Scientist: The target is a bacterial cupin type-2 domain-containing protein: MNKYLKNSQTFESSCIPKTVNASIAVLSPKKDKDFIVRKVTLAIDGSMPNHINEIQHQQYVLKGEAKVIVGDEEYHAKAGDFIYIPAGVAHKYDACYGSEYEFLCMITTKEDKISML

The starting nanobody, numbered sequentially along its chain, is: QVQLVETGGGLVQPGGSLRLSCTASGFFSLNAIENWVRQAPGKGLEWLSSILTLYGDKTYADSVKGRFTISRDNAKNTLYLQMNSLQPDDTAVYFCARSRDRRKPGELAYWGQGTQVTVSS

Predicted complex (target, then binder):
Amino acid sequence: MNKYLKNSQTFESSCIPKTVNASIAVLSPKKDKDFIVRKVTLAIDGSMPNHINEIQHQQYVLKGEAKVIVGDEEYHAKAGDFIYIPAGVAHKYDACYGSEYEFLCMITTKEDKISML
Amino acid sequence: QVQLVETGGGLVQPGGSLRLSCTASGFFSLNAIENWVRQAPGKGLEWLSSILTLYGDKTYADSVKGRFTISRDNAKNTLYLQMNSLQPDDTAVYFCARSRDRRKPGELAYWGQGTQVTVSS
Repeated sequence: MNKYLKNSQTFESSCIPKTVNASIAVLSPKKDKDFIVRKVTLAIDGSMPNHINEIQHQQYVLKGEAKVIVGDEEYHAKAGDFIYIPAGVAHKYDACYGSEYEFLCMITTKEDKISML
Repeated sequence: QVQLVETGGGLVQPGGSLRLSCTASGFFSLNAIENWVRQAPGKGLEWLSSILTLYGDKTYADSVKGRFTISRDNAKNTLYLQMNSLQPDDTAVYFCARSRDRRKPGELAYWGQGTQVTVSS
């Protein structure tokens, strides 16, 4: 195992509550106190229902495609896209285009309370 | 407005077991530091155990190590404390509590209302 370089597929994934086939792996080391980078994966036909996060999220799409709604705006997100989700703005994802959808999600170290709508 | 709710307290004989649960009303979190703390009659607060959500790392106070087990069911968004080999001096109100920021893990920012555990014959 490399001291500084690790493939993201070697990290343990956990199911995300209240979702359809969505999982999350924390990539940042435990002792990093500045920010947290996570990899979120929606399996084919997976979804995250409309929800609000207490803190902002910044996201970069690694692979696949999804319908993404942020506030009142609907997007067809794909690999290479960057998504900014302000704190308190409702959003949802649907991997409805025949592929899984995977993105990096970057947040601060403050607790992120998630409320389903 | 955030609310944590503990359940599972009650009366148990010495040597018995109880499992406490803690749920958050109206939200969940994937980056929380979740804690169990107790307050025995006439005493101060005693930290018992912590778990980091998703990382899964657990820590315990020496007074309960080996007898209590903290755990989390991510699918149910529920924190547990399994308490075995209970003795009269485990009698207390038990709270779940959360640290708001990983930079300040000892600052317990919000608490449940507590559940009473009484160990007596």

Colleague: All structures and effects on binding here are computed predictions, not measurements.

Scientist: What does Ser29Asp/Asp57Leu do in the binder?

Colleague: It is predicted to be strongly deleterious, leaving no reliable binding pose. Ser29 in CDR1 normally touches target Glu111 and hydrogen-bonds to the Asp112 backbone, while Asp57 in CDR2 forms a salt bridge with target Lys30. Placing an acid beside Glu111 and removing that bridge could both hurt. The starting design remains the reference.

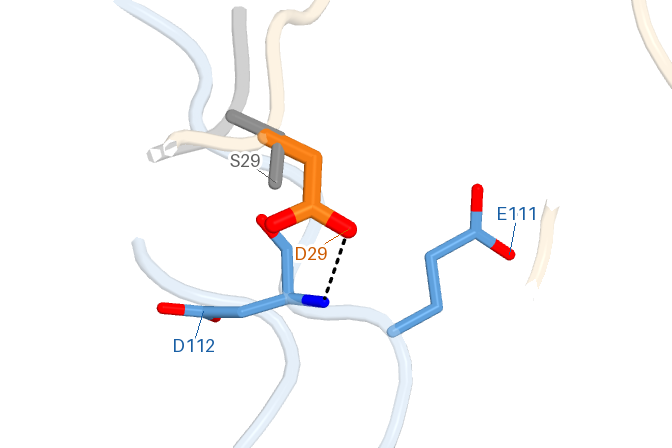
Ser29Asp is shown with the old side chain gray, the new one orange, and target Glu111 and Asp112 blue. Dashes in these pictures mark polar contacts in a single prediction; the text goes by what most predictions agree on, which may be fewer bonds.

Scientist: And Asp57Tyr/Asp101Ile?

Colleague: This ranks far worse than the reference, and its placement is uncertain. Tyrosine cannot keep the salt bridge to target Lys30, and isoleucine's side chain cannot replace the hydrogen bond from CDR3's Asp101 to target Thr109. Either loss might be responsible.

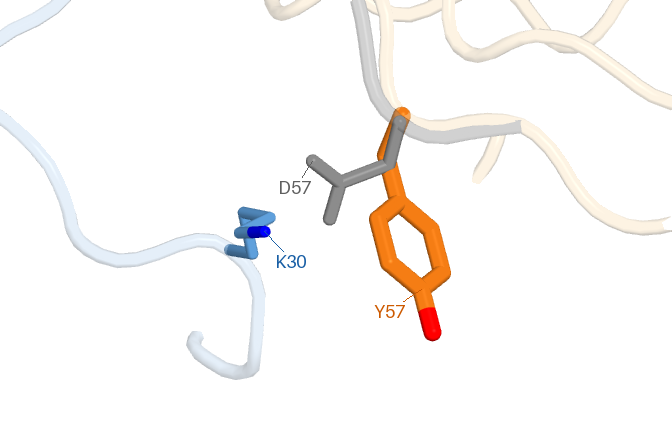
Asp57Tyr is laid onto the reference pose beside target Lys30.

Scientist: How does Leu54Phe/Tyr110Lys fare?

Colleague: It is expected to reduce affinity. Leu54 in CDR2 rests against target Ile24 and Val26, whereas phenylalanine trades the hydrophobic Val26 contact for Ser14. In CDR3, Tyr110 hydrogen-bonds to target Glu111 and touches Lys113, but lysine finds no lasting partner. The two effects cannot be separated.

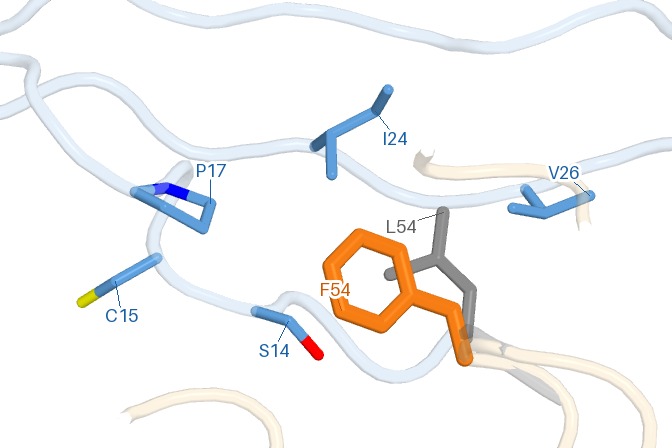
Leu54Phe appears with target Ser14, Cys15, Pro17, Ile24 and Val26.

Scientist: What about Lys58Ile/Ser99Pro?

Colleague: This variant ranks better and becomes the reference. Neither residue at CDR2 position 58 holds a target contact, and either one at CDR3 position 99 only grazes target Glu111. Binder Tyr110 even loses its hydrogen bond to Glu111, so the contacts do not explain the gain. Proline might stiffen the loop usefully, but neither mutation is tested alone.

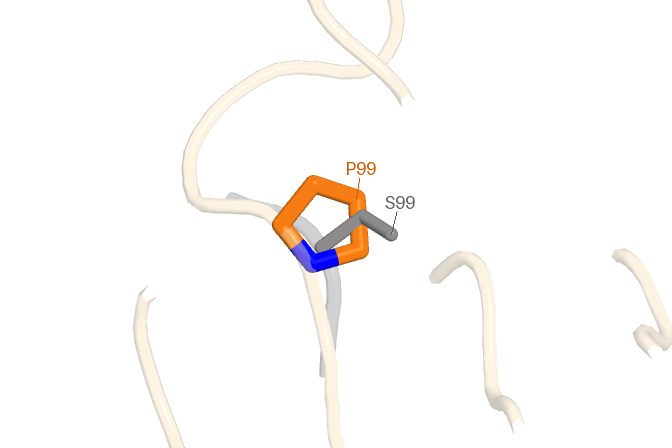
Ser99Pro is shown with no target residue near enough to draw.

Scientist: What happens with Arg103Ala/Gly106Arg?

Colleague: The pair is predicted to stabilize the complex, and both CDR3 mutations are carried forward. Arg103 hydrogen-bonds to target Thr109 and the backbones of Lys33 and Asp34; alanine gives up those bonds while still touching Lys33. Position 106 makes no persistent contact before or after. Removing a positive charge beside Lys33 may help, although the credit belongs to the pair.

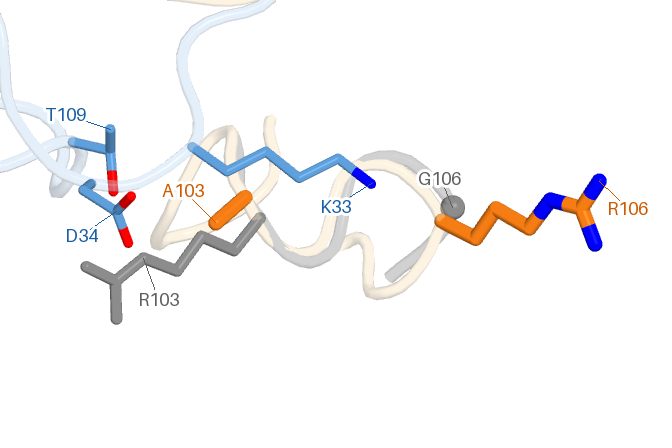
Arg103Ala/Gly106Arg is shown with target Lys33, Asp34 and Thr109.

Scientist: And Ala32Asp?

Colleague: A large loss of affinity is expected, with no dependable pose. Ala32 in CDR1 lies against target Glu111. Aspartate brings extra bulk and a like charge to that spot, so crowding, repulsion or both are plausible.

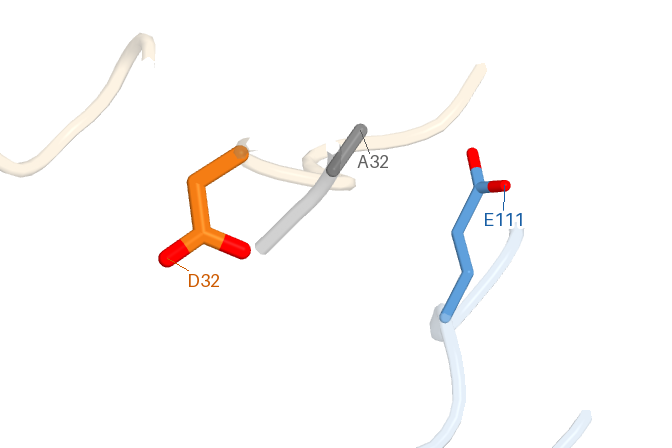
Ala32Asp is overlaid on the reference pose next to target Glu111.

Scientist: What does Leu52Asp do?

Colleague: It is predicted to be beneficial and joins the reference. Leu52 in CDR2 only brushes target Lys30, and aspartate has no stable contact. Elsewhere, binder Ser29 gains a hydrogen bond to target Glu111, while binder Leu30 and Leu54 gain packing against Pro17 and Ile36, respectively. Binder Leu30, Asn31 and Ala103 lose their respective contacts with Ile24, Ile107 and Lys33. The benefit may therefore be indirect, arising from how the loops settle.

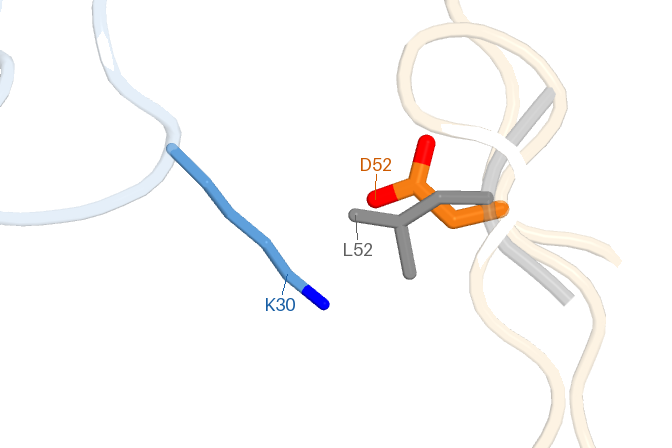
Leu52Asp is drawn with target Lys30.

Scientist: How about Tyr55Pro/Asp101Ala?

Colleague: That ranks far worse than the new reference. Tyr55 in CDR2 covers target Val26, Pro29 and Lys30 and hydrogen-bonds to the Ser28 and Pro29 backbones; proline retains only Lys30. Alanine at 101 loses the hydrogen bond to target Thr109 and most packing against Thr109 and Lys110. The contacts gained with Leu52Asp also disappear. Proline may distort CDR2, CDR3 may lose an anchor, or both.

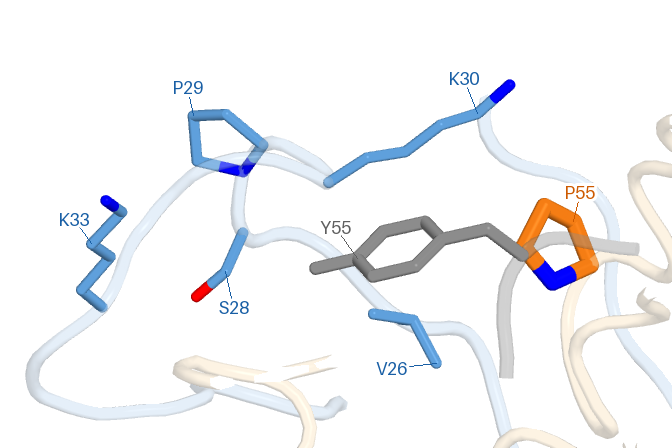
Tyr55Pro is shown among target Val26, Ser28, Pro29, Lys30 and Lys33.

Scientist: What is the prediction for Ala32Arg?

Colleague: It is predicted to destabilize the complex severely. Arginine still touches target Glu111 but forms no salt bridge. Meanwhile, binder Gly26 loses its backbone hydrogen bond to target Ser115, and binder Leu30 leaves Ile114. Since both charges fare badly at position 32, limited room is the likelier explanation.

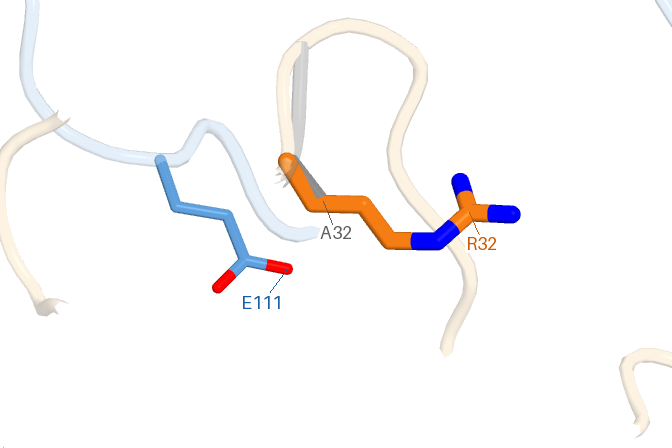
Ala32Arg appears beside target Glu111.

Scientist: And Leu30Trp?

Colleague: This is expected to reduce affinity sharply. Leu30 in CDR1 sits against target Pro17 and Ile114. Tryptophan keeps both and adds Ile16, but binder Phe28 loses its own contact with Pro17. The larger ring may displace its neighbour, so reaching more hydrophobic surface need not improve the fit.

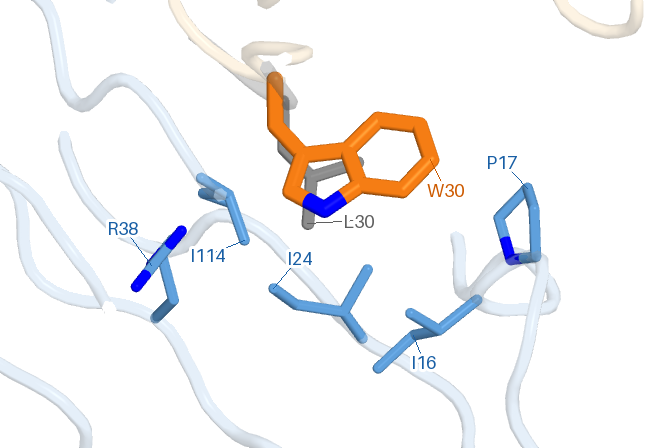
Leu30Trp is drawn with target Ile16, Pro17, Ile24, Arg38 and Ile114.

Scientist: What comes of Phe28Gly/Arg100Met?

Colleague: The variant ranks far worse, and no convincing pose emerges. Phe28 in CDR1 spans target Pro17, Lys18, Ile114 and Met116 and pairs its backbone with Ile114. Glycine removes the ring and adds flexibility. Arg100 in CDR3 binds target Glu111 backbone to backbone, which methionine could in principle preserve. That points toward position 28, without isolating it.

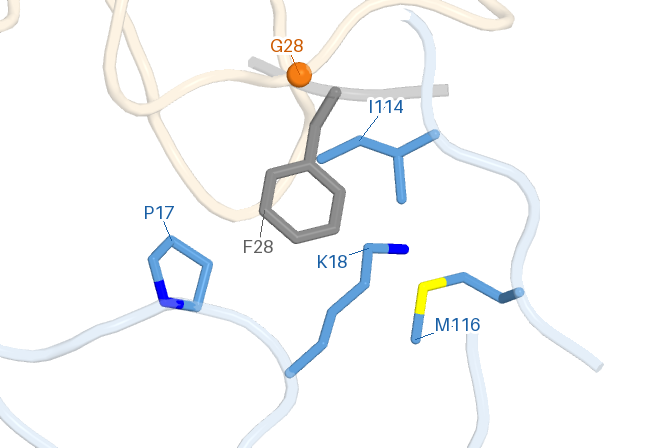
Phe28Gly is shown with target Pro17, Lys18, Ile114 and Met116.

Scientist: How does Lys104Asn/Arg106Glu compare?

Colleague: It is predicted to be neutral, so the reference stays. Neither CDR3 position engages the target consistently, before or after, though binder Tyr110 gains a hydrogen bond to target Lys113. Tolerance of this charge reversal suggests that position 106 does not need to be positive.

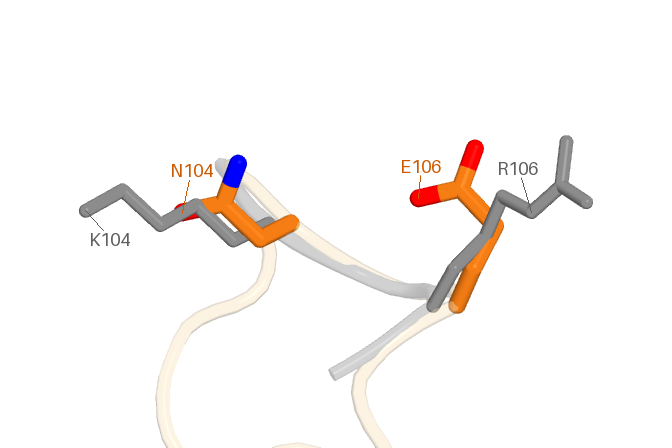
Lys104Asn/Arg106Glu is shown with no target residue within drawing range.

Scientist: What about Tyr55His/Tyr110Asn?

Colleague: It ranks about level with the reference and is not kept. Histidine retains only target Lys30, and asparagine at 110 scarcely reaches target Lys113. Both tyrosines thus seem replaceable. Because histidine sheds the same contacts as proline, the Tyr55Pro/Asp101Ala penalty more likely reflects proline's backbone constraint or the loss of Asp101.

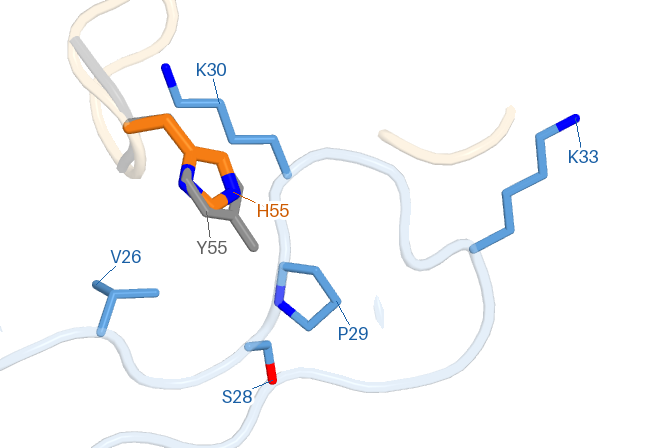
Tyr55His appears with target Val26, Ser28, Pro29, Lys30 and Lys33.

Scientist: And Phe27Asp/Pro99His?

Colleague: The prediction is strongly deleterious. Aspartate at CDR1 position 27 keeps phenylalanine's contact with target Lys113 and adds a hydrogen bond to Ser115. However, binder Gly26 loses its bond to Ser115, and binder Ser29 its bond to Glu111. Histidine at 99, like proline, hardly meets target Glu111. A shifted CDR1 or a less constrained CDR3 could account for the result.

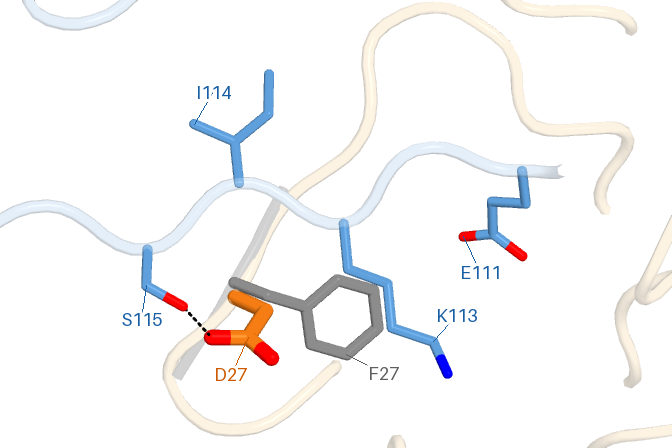
Phe27Asp is drawn with target Glu111, Lys113, Ile114 and Ser115.

Scientist: What does Ala32Val/Leu54Gln do?

Colleague: It ranks worse. Valine still meets target Glu111, and glutamine keeps leucine's contacts with target Val26 and Ile36, so the contacts alone give no explanation. Valine may be too bulky at 32, or a polar amide may suit the hydrophobic strand surface less well than leucine.

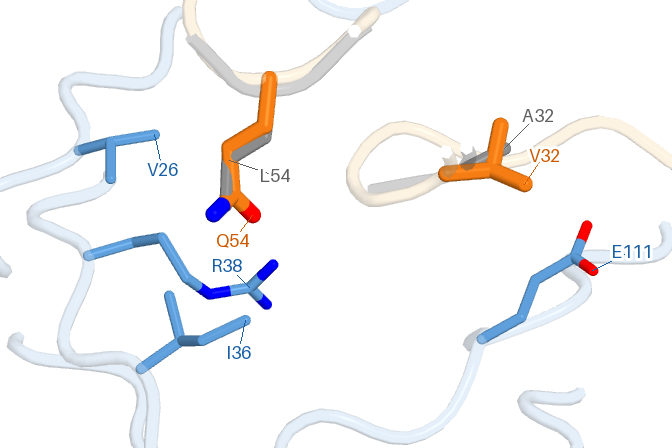
Ala32Val/Leu54Gln is shown with target Val26, Ile36, Arg38 and Glu111.

Scientist: How does Phe28Leu fare?

Colleague: Affinity is expected to fall greatly. Leucine keeps target Lys18 and Ile114, including the backbone hydrogen bond, but no longer reaches Pro17 or Met116. Binder Gly26 also loses its bond to target Ser115. This single mutation suggests that hydrophobicity is insufficient here and that the breadth of the ring matters.

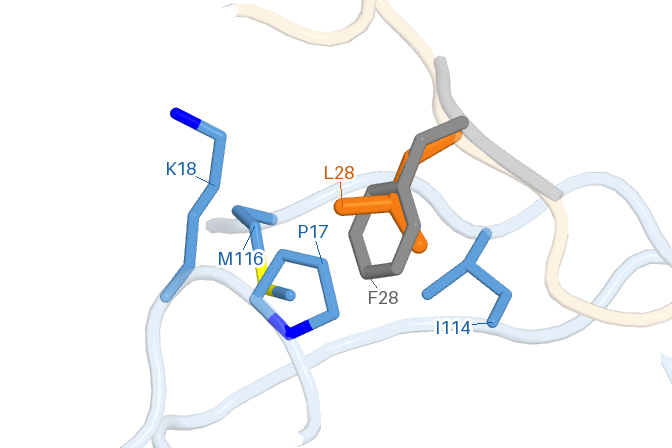
Phe28Leu appears with target Pro17, Lys18, Ile114 and Met116.

Scientist: And Tyr55Phe?

Colleague: Predicted affinity is essentially unchanged, and the reference keeps tyrosine. Phenylalanine preserves the packing against target Val26, Pro29 and Lys30 but lacks the hydroxyl that bonds to the Ser28 and Pro29 backbones. Those bonds apparently add little, perhaps because water can satisfy the same groups.

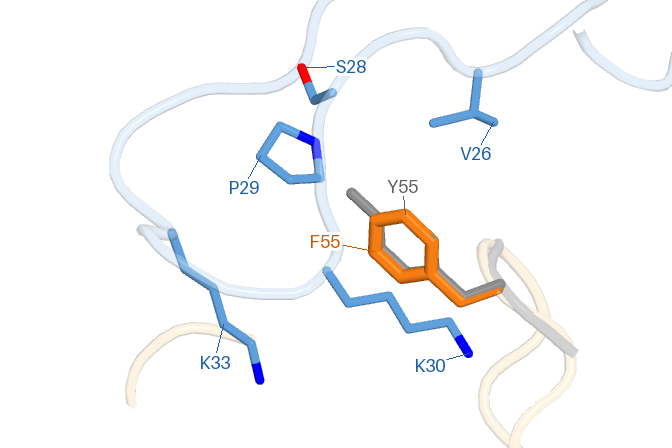
Tyr55Phe is drawn with target Val26, Ser28, Pro29, Lys30 and Lys33.

Scientist: Which design ranks best overall?

Colleague: The one carrying Leu52Asp/Lys58Ile/Ser99Pro/Arg103Ala/Gly106Arg ranks far better than the start and has a confidently predicted interface. Its sequence is: QVQLVETGGGLVQPGGSLRLSCTASGFFSLNAIENWVRQAPGKGLEWLSSIDTLYGDITYADSVKGRFTISRDNAKNTLYLQMNSLQPDDTAVYFCARPRDRAKPRELAYWGQGTQVTVSS

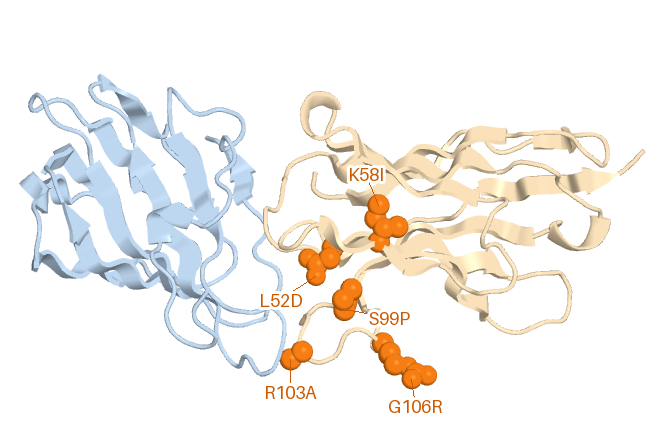
The final complex shows the target in pale blue and the binder in pale orange, with side chains that differ from the start as orange spheres.

Scientist: What does this target want from a binder?

Colleague: The predictions favor a closely fitted CDR1 along target residues 110 to 116 and Pro17. Single mutations give the clearest guidance: a broad aromatic ring at binder position 28, a medium hydrophobic side chain at 30, and a small one at 32. Binder Gly26, Ser29 and Asn31 supply hydrogen bonds along that stretch. In CDR3, Arg98 forms a salt bridge with target Glu111, while the Arg100 and Arg102 backbones pair with target Glu111 and Thr109, although no variant isolates these contacts.

Paired mutations suggest, less firmly, keeping binder Phe27 against target Lys113, Leu54 on Val26 and Ile36, Asp57 opposite Lys30, and Asp101 bonded to Thr109. Binder positions 55, 104, 106 and 110 tolerate some changes. The predicted gains come mostly from the margins of the interface, through Asp52, Ile58 with Pro99, and Ala103 with Arg106. Above all, the predictions argue against shrinking Phe28, putting tryptophan at 30, or placing a larger, charged side chain at 32.